# Editing an antibody Fv against CutA

The target is the divalent-cation tolerance protein CutA from an unclassified Elusimicrobiota bacterium. The site combines a helical surface of mixed charge with a partly hydrophobic loop toward the C terminus.

Target sequence: MKLGSESKHAVKPATYAAILVTCPTRAEAEALAEKMVEHHLAGCVNVVPGIRSIYRWEGKVEKNDEVLLIVKSRMRMLGELTEFVKENHKYSVPEVIAFSIRGGNNAYLNWIGANTQIVVEEREITLPDHPPTPPPAE

Starting Fv: VH: QVQLVQSGAEVKKPGASVKVSCKASGYTFTDYSMHWVRQAPGQGLEWMGEIKPNSGKTNYNEKFKSRVTMTRDTSTSTVYMELSSLRSEDTAVYYCARAQVGLLLALWGQGTTVTVSS VL: DIQMTQSPSSLSASVGDRVTITCRASQGIDYKLAWYQQKPGKAPKLLIYSGGSSVTGVPSRFSGSGSGTDFTFTISSLQPEDIATYYCQQYKSTPATFGQGTKLEIK

Co-folded model of the target and the binder:
């Protein structure tokens, strides 16, 4: 990867992102995930229970059971999503970190795009290259 | 259908108070913050503040903080904005607006005209 | 407070013209900029958010671009029904602030 006056390897920001959010309990994780989808902040959220977080806090190594959210959305929505999590999360400094999706199944990614577009009037969303229903989540 | 319906037009004298209501329907009232924005005749838009319906917590624009009170009634899915010590420059259309997230105002009420005249 | 400077204040153009309106924030707001259309006697209508994302159902001739402090709203081919006043709004921090508006008229 080259840096400097030519930033061609730092290409356009990816259109889509997978965003990691950690929650203390499954109930909180599911409630947050549902709101993200309802607010068109995410197209899909995977709720992954049973993670073990090990970190240094106040001079000690702490270990906690937590739940991981894998949030699929537009990279452009990261700011809004981060603020949403801060407003709705028990932790004062919640984990919200993003990974660029460099590519994948275009029909699925376009479906994520359609479901992260704000809708002011309720109506069925139809896009040229998107399937009408999402693939099974699990 | 998702909508915000505001109370009717008001005519007030200087020094009085006005209380405008905004009734929400078609969505979970407590999931979205509600905001108030006003527009004086021929002028631009001015954000007055917000209320979070689940907690009742408010955040006011400093310009209005001493005169504005926002409240809500979760049993009727209604928010209220009260502005006291009215002056002629408070003559405006007052809008409620639901934020999609943060300060992004996606759904607007029809507006309430408040006229302050002696 | 973050000041929003919108330009021009008014604009007259012909049907079919490309129309461009600019909005400048007094400090960085990332992508947190919205564009509203307001027709006389009506509430503002959100068209564009996140600097350039369209609300569902908004005609494709409306677009937005920019980030940081400099933002542009474009109507690619002006239609008679686009007569309105257009506002930008930053939604990064309280108080939310709007540009002064651009009144768009058809020649």
């Amino acid at each position: 990867m080259k840096l400097g006056s030519e930033s061609k390897h730092a290409v356009k920001p990816a259109t889509y992102a997978a965003i990691l959010v950690t929650c203390p309990t499954r109930a909180e994780a599911e409630a947050l995930a549902e709101k993200m989808v309802e607010h068109h902040l995410a197209g899909c959220v995977n709720v992954v229970p049973g993670i073990r977080s090990i970190y240094r806090w106040e001079g000690k190594v702490e270990k906690n059971d937590e739940v991981l959210l894998i949030v699929k959305s537009r990279m452009r929505m990261l700011g809004e999503l981060t603020e949403f999590v801060k407003e709705n999360h028990k932790y004062s400094v919640p984990e919200v970190i993003a990974f660029s999706i460099r590519g994948g199944n275009n029909a699925y990614l376009n479906w994520i795009g359609a479901n992260t577009q704000i809708v002011v009037e309720e109506r069925e969303i139809t896009l040229p290259d998107h399937p009408p229903t999402p693939p099974p989540a699990e | 259908q998702v909508q915000l319906v505001q109370s009717g037009a008001e005519v007030k004298k200087p020094g009085a108070s006005v209380k405008v209501s905004c009734k929400a329907s078609g969505y979970t009232f407590t999931d979205y913050s509600m905001h108030w924005v006003r527009q004086a005749p021929g002028q631009g838009l001015e954000w007055m503040g917000e209320i979070k319906p689940n907690s009742g917590k408010t955040n006011y624009n400093e310009k209005f903080k001493s005169r504005v009170t926002m409240t809500r009634d979760t049993s009727t899915s209604t928010v209220y904005m009260e502005l006291s010590s009215l002056r002629s420059e408070d003559t405006a259309v007052y809008y409620c607006a639901r934020a999609q997230v943060g300060l992004l105002l996606a759904l607007w009420g029809q507006g309430t005209t408040v006229t302050v005249s002696s | 407070d973050i000041q929003m400077t919108q330009s021009p204040s008014s604009l007259s153009a012909s049907v079919g013209d490309r129309v461009t309106i600019t909005c400048r924030a007094s400090q960085g707001i990332d992508y947190k900029l919205a564009w509203y259309q307001q027709k006389p006697g009506k509430a503002p209508k959100l068209l564009i958010y996140s600097g350039g994302s369209s609300v569902t159902g908004v005609p494709s001739r409306f677009s937005g671009s920019g980030s940081g402090t400099d933002f542009t709203f474009t109507i690619s081919s002006l239609q008679p029904e686009d007569i309105a006043t257009y506002y930008c709004q930053q939604y990064k921090s309280t108080p939310a602030t709007f540009g002064q508006g651009t009144k768009l008229e058809i020649k």

All structures here are generated by a model, and all outcomes are computed from them rather than measured. Antibody residues carry H: or L: for the heavy or light chain and are numbered sequentially along each; unprefixed residues belong to CutA.

At the start, H:Y32 and H:Q100 meet H39, while H:V101 lies against L41, E80 and F84. The light chain spans R76 to E80 and runs CDR-L2 alongside the loop from Q117 to V120.

1. The first edit is L to F at position H:107, in CDR-H3, and it is predicted to diminish binding. The leucine only grazes V120, whereas the ring packs against it. However, H:Q100 loses its backbone hydrogen bond to H39, and L:T56 loses a bond to the I118 backbone. The extra bulk may disturb how the Fv is seated, and the starting design remains the running best.

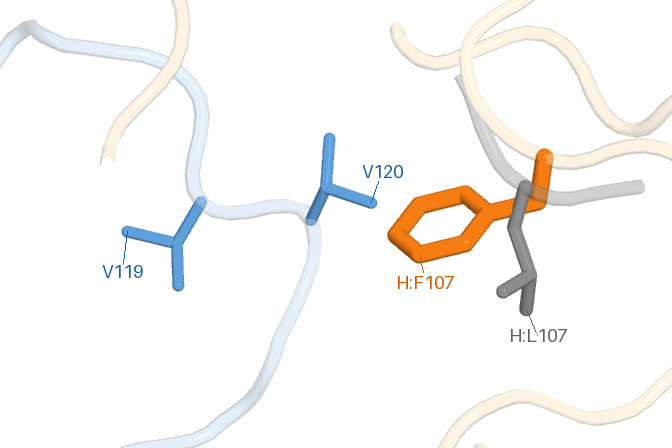
L to F at position H:107 beside V119 and V120, with the old side chain gray, the new one orange and target residues blue. In every panel, a dashed line is a polar contact in that particular model; the discussion ignores those that don't recur across predictions.

2. Changing Y to D at position L:31, in CDR-L1, gives a poorer predicted binder. The tyrosine rests against R76, and although aspartate could in principle pair with arginine, the variant cannot be placed reliably. Perhaps R76 is better served by a broad aromatic face than by a short carboxylate. The tyrosine stays.

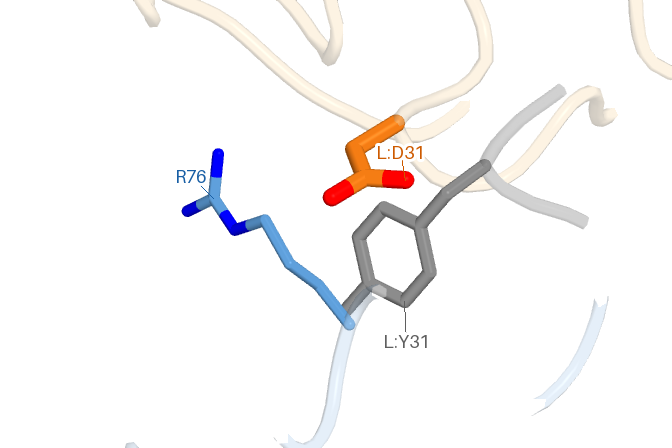
Y to D at position L:31, with R76.

3. This step pairs S to T at position L:53 with Y to F at position L:91, and the design ranks higher. In CDR-L2, a serine that scarcely reaches R76 becomes a threonine lying against R74. In CDR-L3, phenylalanine keeps the packing on E80 but lacks the hydroxyl that bonded to it. L:K32 now leaves G79 to form a salt bridge with E80, which may compensate, though neither edit can be credited separately. Both enter the running best.

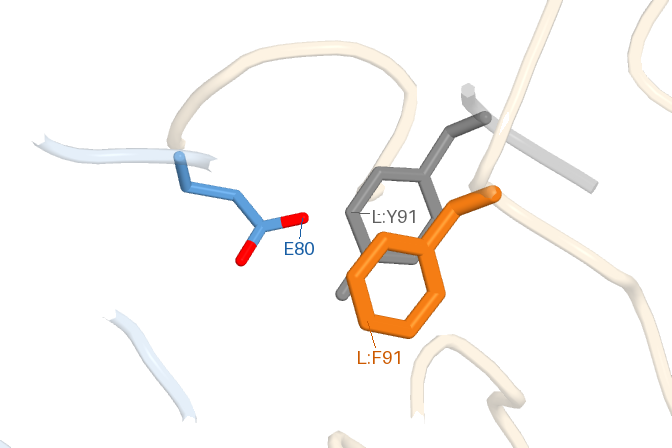
Y to F at position L:91, with E80.

4. With Q to Y at position H:100, T to S at position L:53 and F to Y at position L:91, the modelled interaction gets much weaker. No dependable pose emerges. The light-chain edits simply restore the starting residues, which did support an interface, so suspicion falls on H:Y100. Glutamine at this CDR-H3 position bonds to the H39 backbone while leaning on I118, and a rigid ring may not fit between them. None of the edits is kept.

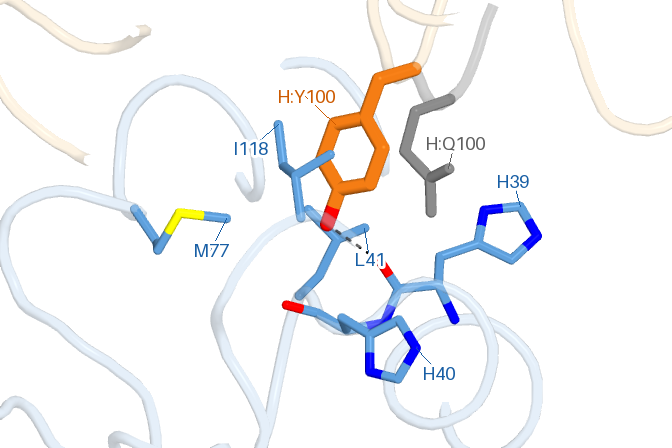
Q to Y at position H:100, among H39, H40, L41, M77 and I118.

5. On its own, K to Q at position L:32, in CDR-L1, leaves the ranking essentially unchanged. The salt bridge to E80 gives way to packing on G79. Meanwhile L:S50 picks up a hydrogen bond to E80 and H:V101 meets F84, while contacts with M77 and R74 disappear. These exchanges seem to cancel, suggesting that the salt bridge is replaceable. The running best keeps its lysine.

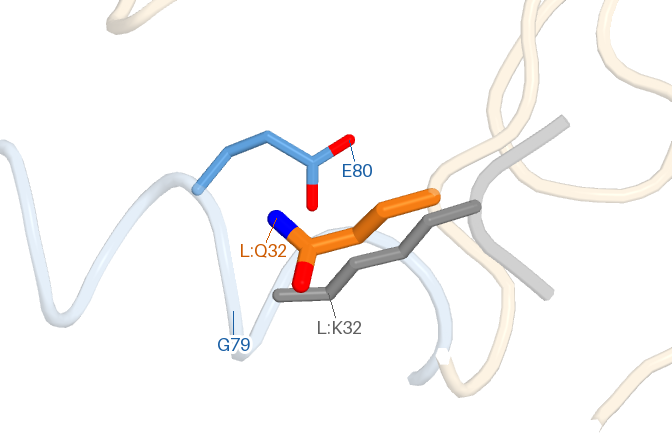
K to Q at position L:32, with G79 and E80.

6. Combining K to F at position L:32 with T to Q at position L:53 makes the Fv less likely to bind, by the model. The phenylalanine covers G79 and E80, and the glutamine adds a hydrogen bond to the packing on R74. Putting a nonpolar ring against E80 in place of its charged partner could be costly, but the contacts do not settle which edit is responsible. Both are dropped.

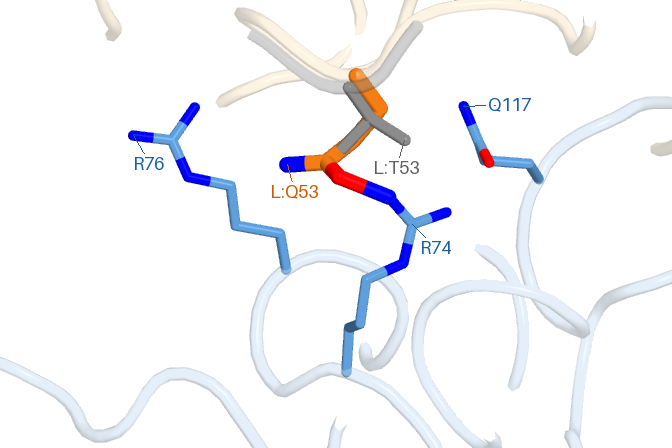
T to Q at position L:53, near R74, R76 and Q117.

7. Next come Y to S at position H:32 and L to F at position H:104, which together rank far lower. In the running best, the CDR-H1 tyrosine lies against H39, and the CDR-H3 leucine lightly brushes M77 and I118. The variant has no trustworthy pose, so lost cover over H39 and crowding by the new ring are only possibilities. The running best is unchanged.

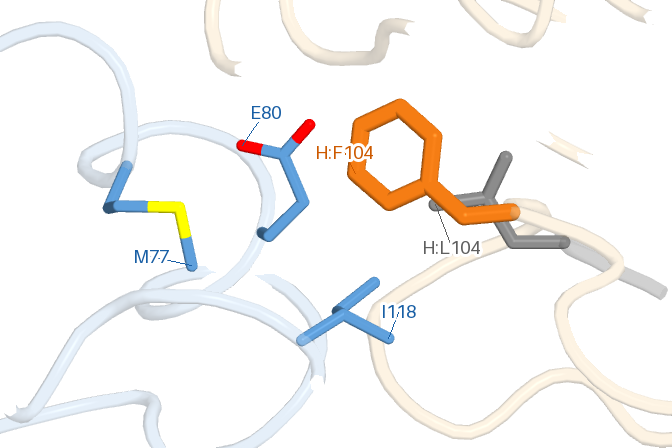
L to F at position H:104, near M77, E80 and I118.

8. The edits T to L at position L:56 and F to K at position L:91 are predicted to diminish binding. The CDR-L2 leucine keeps the main-chain pairing with I118, gives up the threonine's side-chain hydrogen bond, and touches Q117, V119, I125 and L127. L:K91 forms a salt bridge with E80, but L:K32 loses its own and the pose shifts. The new lysine may merely displace an existing partner at the price of a ring. The pair is discarded.

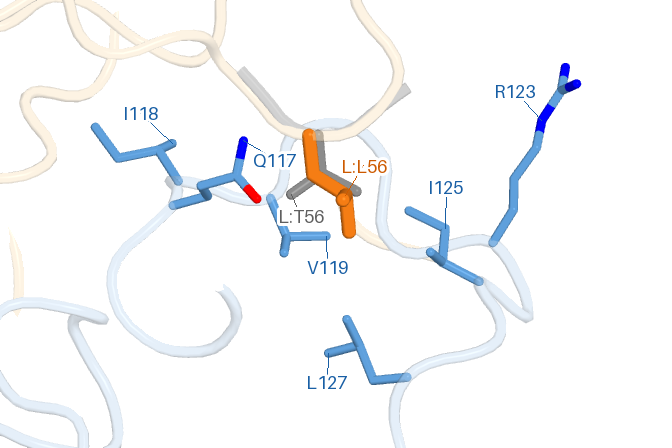
T to L at position L:56, with Q117, I118, V119, R123, I125 and L127.

9. A design with L to I at position H:107 and K to V at position L:32 ranks lower. Isoleucine sits more fully against V120, but valine finds no consistent partner, so the salt bridge to E80 goes. A salt bridge from H:K52 to E87 and the L:S50 backbone bond to R76 also vanish. The added packing apparently fails to cover these losses, and the step 3 design remains the running best.

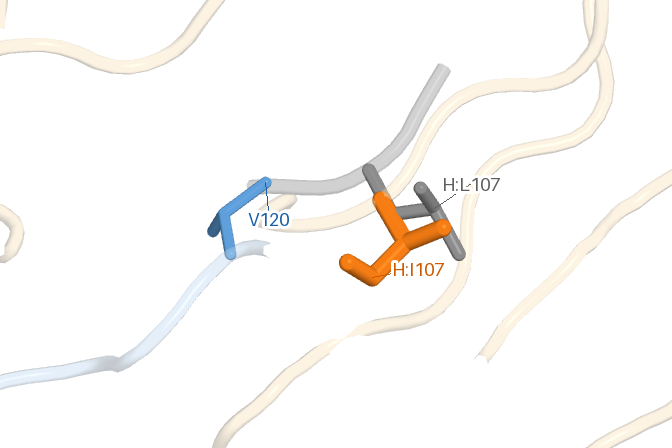
L to I at position H:107, with V120.

10. Together, K to Q at position L:32, T to L at position L:56 and F to Y at position L:91 are predicted to boost binding. L:Q32 settles on G79, and E80 trades its salt bridge for hydrogen bonds from L:Y91 and L:S50. L:L56 preserves the main-chain pairing with I118 and the packing on V119, while H:V101 regains F84. Since glutamine alone was neutral, the gain presumably involves the other edits or their combination; the tyrosine hydroxyl may be worth more once the lysine is gone. All three are carried forward.

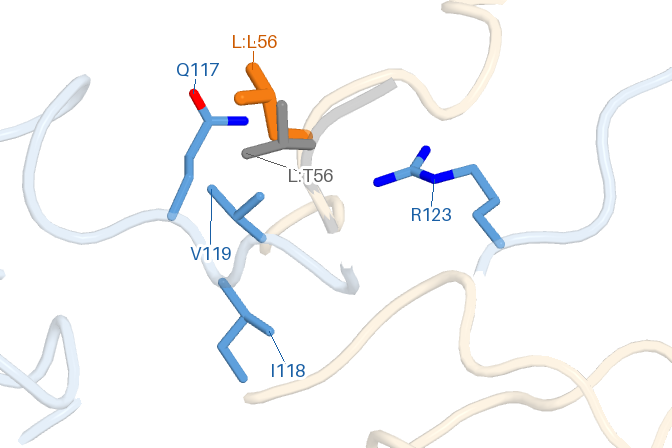
T to L at position L:56 near Q117, I118, V119 and R123, with the old binder laid onto the new pose.

11. This step makes L to R at position H:107, Q to K at position L:32 and S to H at position L:54, giving a far poorer predicted binder. The arginine packs against V120 and bonds to its backbone, the lysine stays on G79 without bridging to E80, and the histidine retains the backbone bond to Q117. L:K45 even gains a salt bridge with E121, so the contacts do not explain the drop. Partly burying unpaired positive charges is one possible cost. The step 10 design stands.

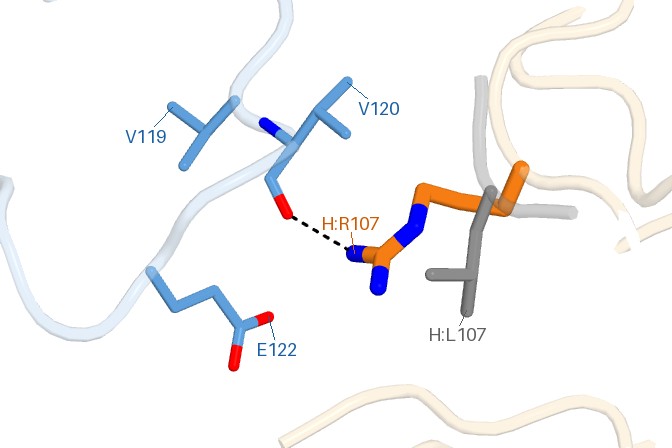
L to R at position H:107, beside V119, V120 and E122.

12. After Q to P at position H:100, predicted binding is about the same. Proline cannot make the glutamine's side-chain bond to the H39 backbone, but it keeps both the main-chain bond to H39 and the packing on I118. Set beside the tyrosine in step 4, this suggests that fit matters more here than the amide does. The running best retains glutamine.

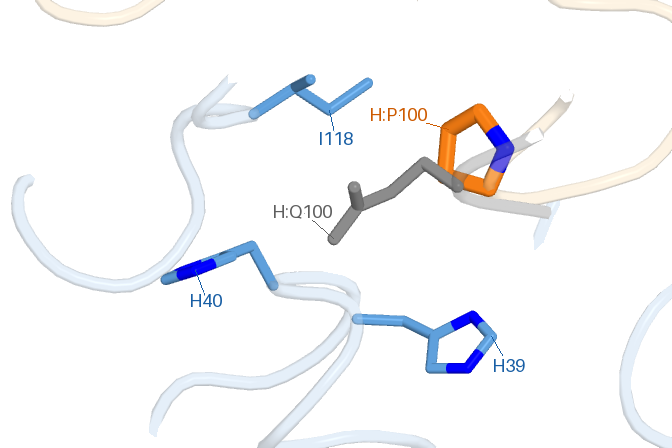
Q to P at position H:100, with H39, H40 and I118.

13. With Q to R at position L:32 and S to W at position L:50, the design ranks far lower. Arginine hardly reaches G79. The CDR-L2 tryptophan keeps hydrogen bonds to R76 and E80 and spreads over R74, R76 and M77. Yet the pose shifts, separating H:V101 from F84, L:Y49 from T116 and L:T53 from R74. The larger side chains plausibly push the Fv out of position, though their effects cannot be separated. Neither is adopted.

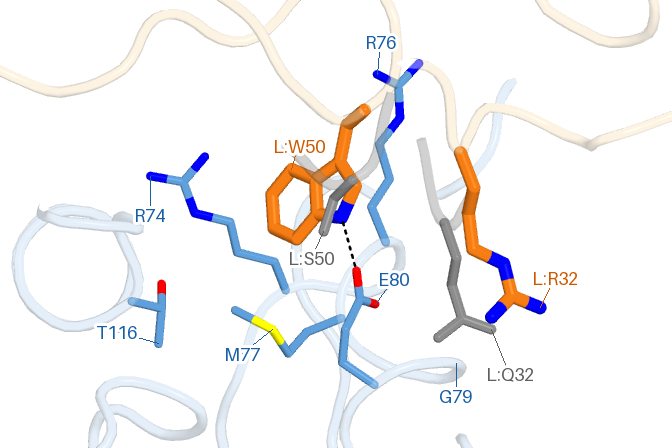
S to W at position L:50 and Q to R at position L:32, among R74, R76, M77, G79, E80 and T116.

14. The edit Y to N at position L:49, in the framework just before CDR-L2, makes the modelled interaction stronger. Tyrosine bonds to the backbone at T116 and I118; asparagine instead bonds to E80 while still touching I118. Around it, L:S50 gains a bond to the R76 backbone, H:L107 closes on V120, and H:V101 exchanges L41 for E83. The smaller residue probably lets the surfaces settle together while giving E80 another neutral donor. This edit is kept.

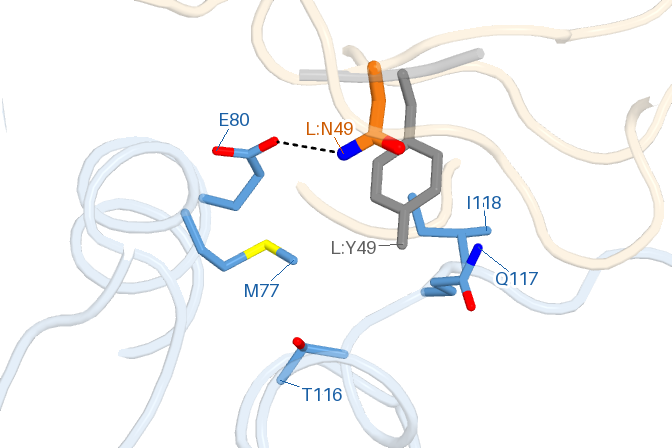
Y to N at position L:49, with M77, E80, T116, Q117 and I118.

The step 14 design is the best overall, ranking far higher than the start with a confidently modelled interface. It keeps the original heavy chain and carries K to Q at position L:32, Y to N at position L:49, S to T at position L:53 and T to L at position L:56.

Final Fv: VH: QVQLVQSGAEVKKPGASVKVSCKASGYTFTDYSMHWVRQAPGQGLEWMGEIKPNSGKTNYNEKFKSRVTMTRDTSTSTVYMELSSLRSEDTAVYYCARAQVGLLLALWGQGTTVTVSS VL: DIQMTQSPSSLSASVGDRVTITCRASQGIDYQLAWYQQKPGKAPKLLINSGGTSVLGVPSRFSGSGSGTDFTFTISSLQPEDIATYYCQQYKSTPATFGQGTKLEIK

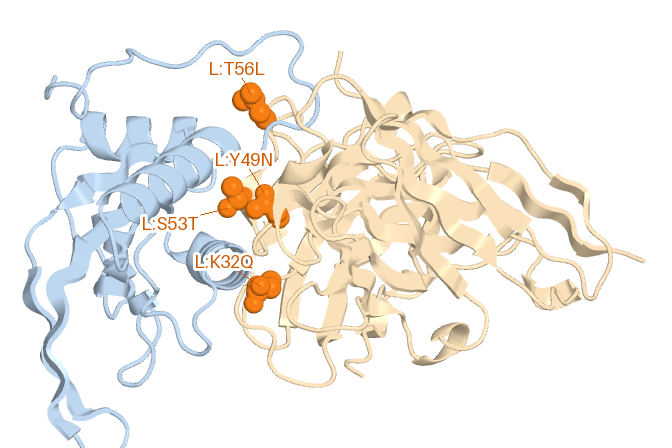
The whole final complex, with CutA pale blue, the Fv pale orange and side chains that differ from the start as orange spheres.

The predictions favor a binder that surrounds E80 with neutral hydrogen-bond donors, here L:N49, L:S50 and L:Y91, with an uncharged L:Q32 over G79. Beside that cluster, they favor an aromatic L:Y31 against R76, and the best designs set a compact L:T53 against R74. The target loop is held by main-chain bonds from L:S54 and L:L56, with aliphatic packing on I118 to V120 from L:V55, L:L56, H:L104 and H:L107. On the helices, H:Y32 covers H39, H:V101 meets E80, E83 and F84, and the H:G102 backbone bonds to E87. Position H:100 accepts glutamine or proline.

The model argues against aromatic rings at H:100 and H:107 and against aspartate at L:31. More tentatively, since these came with other edits, it disfavors bulk at L:50 and H:104 and added positive charge at L:32, L:91 and H:107. Extra contacts at one residue often accompany poorer predicted binding, so each gain needs weighing against what moves elsewhere in the interface.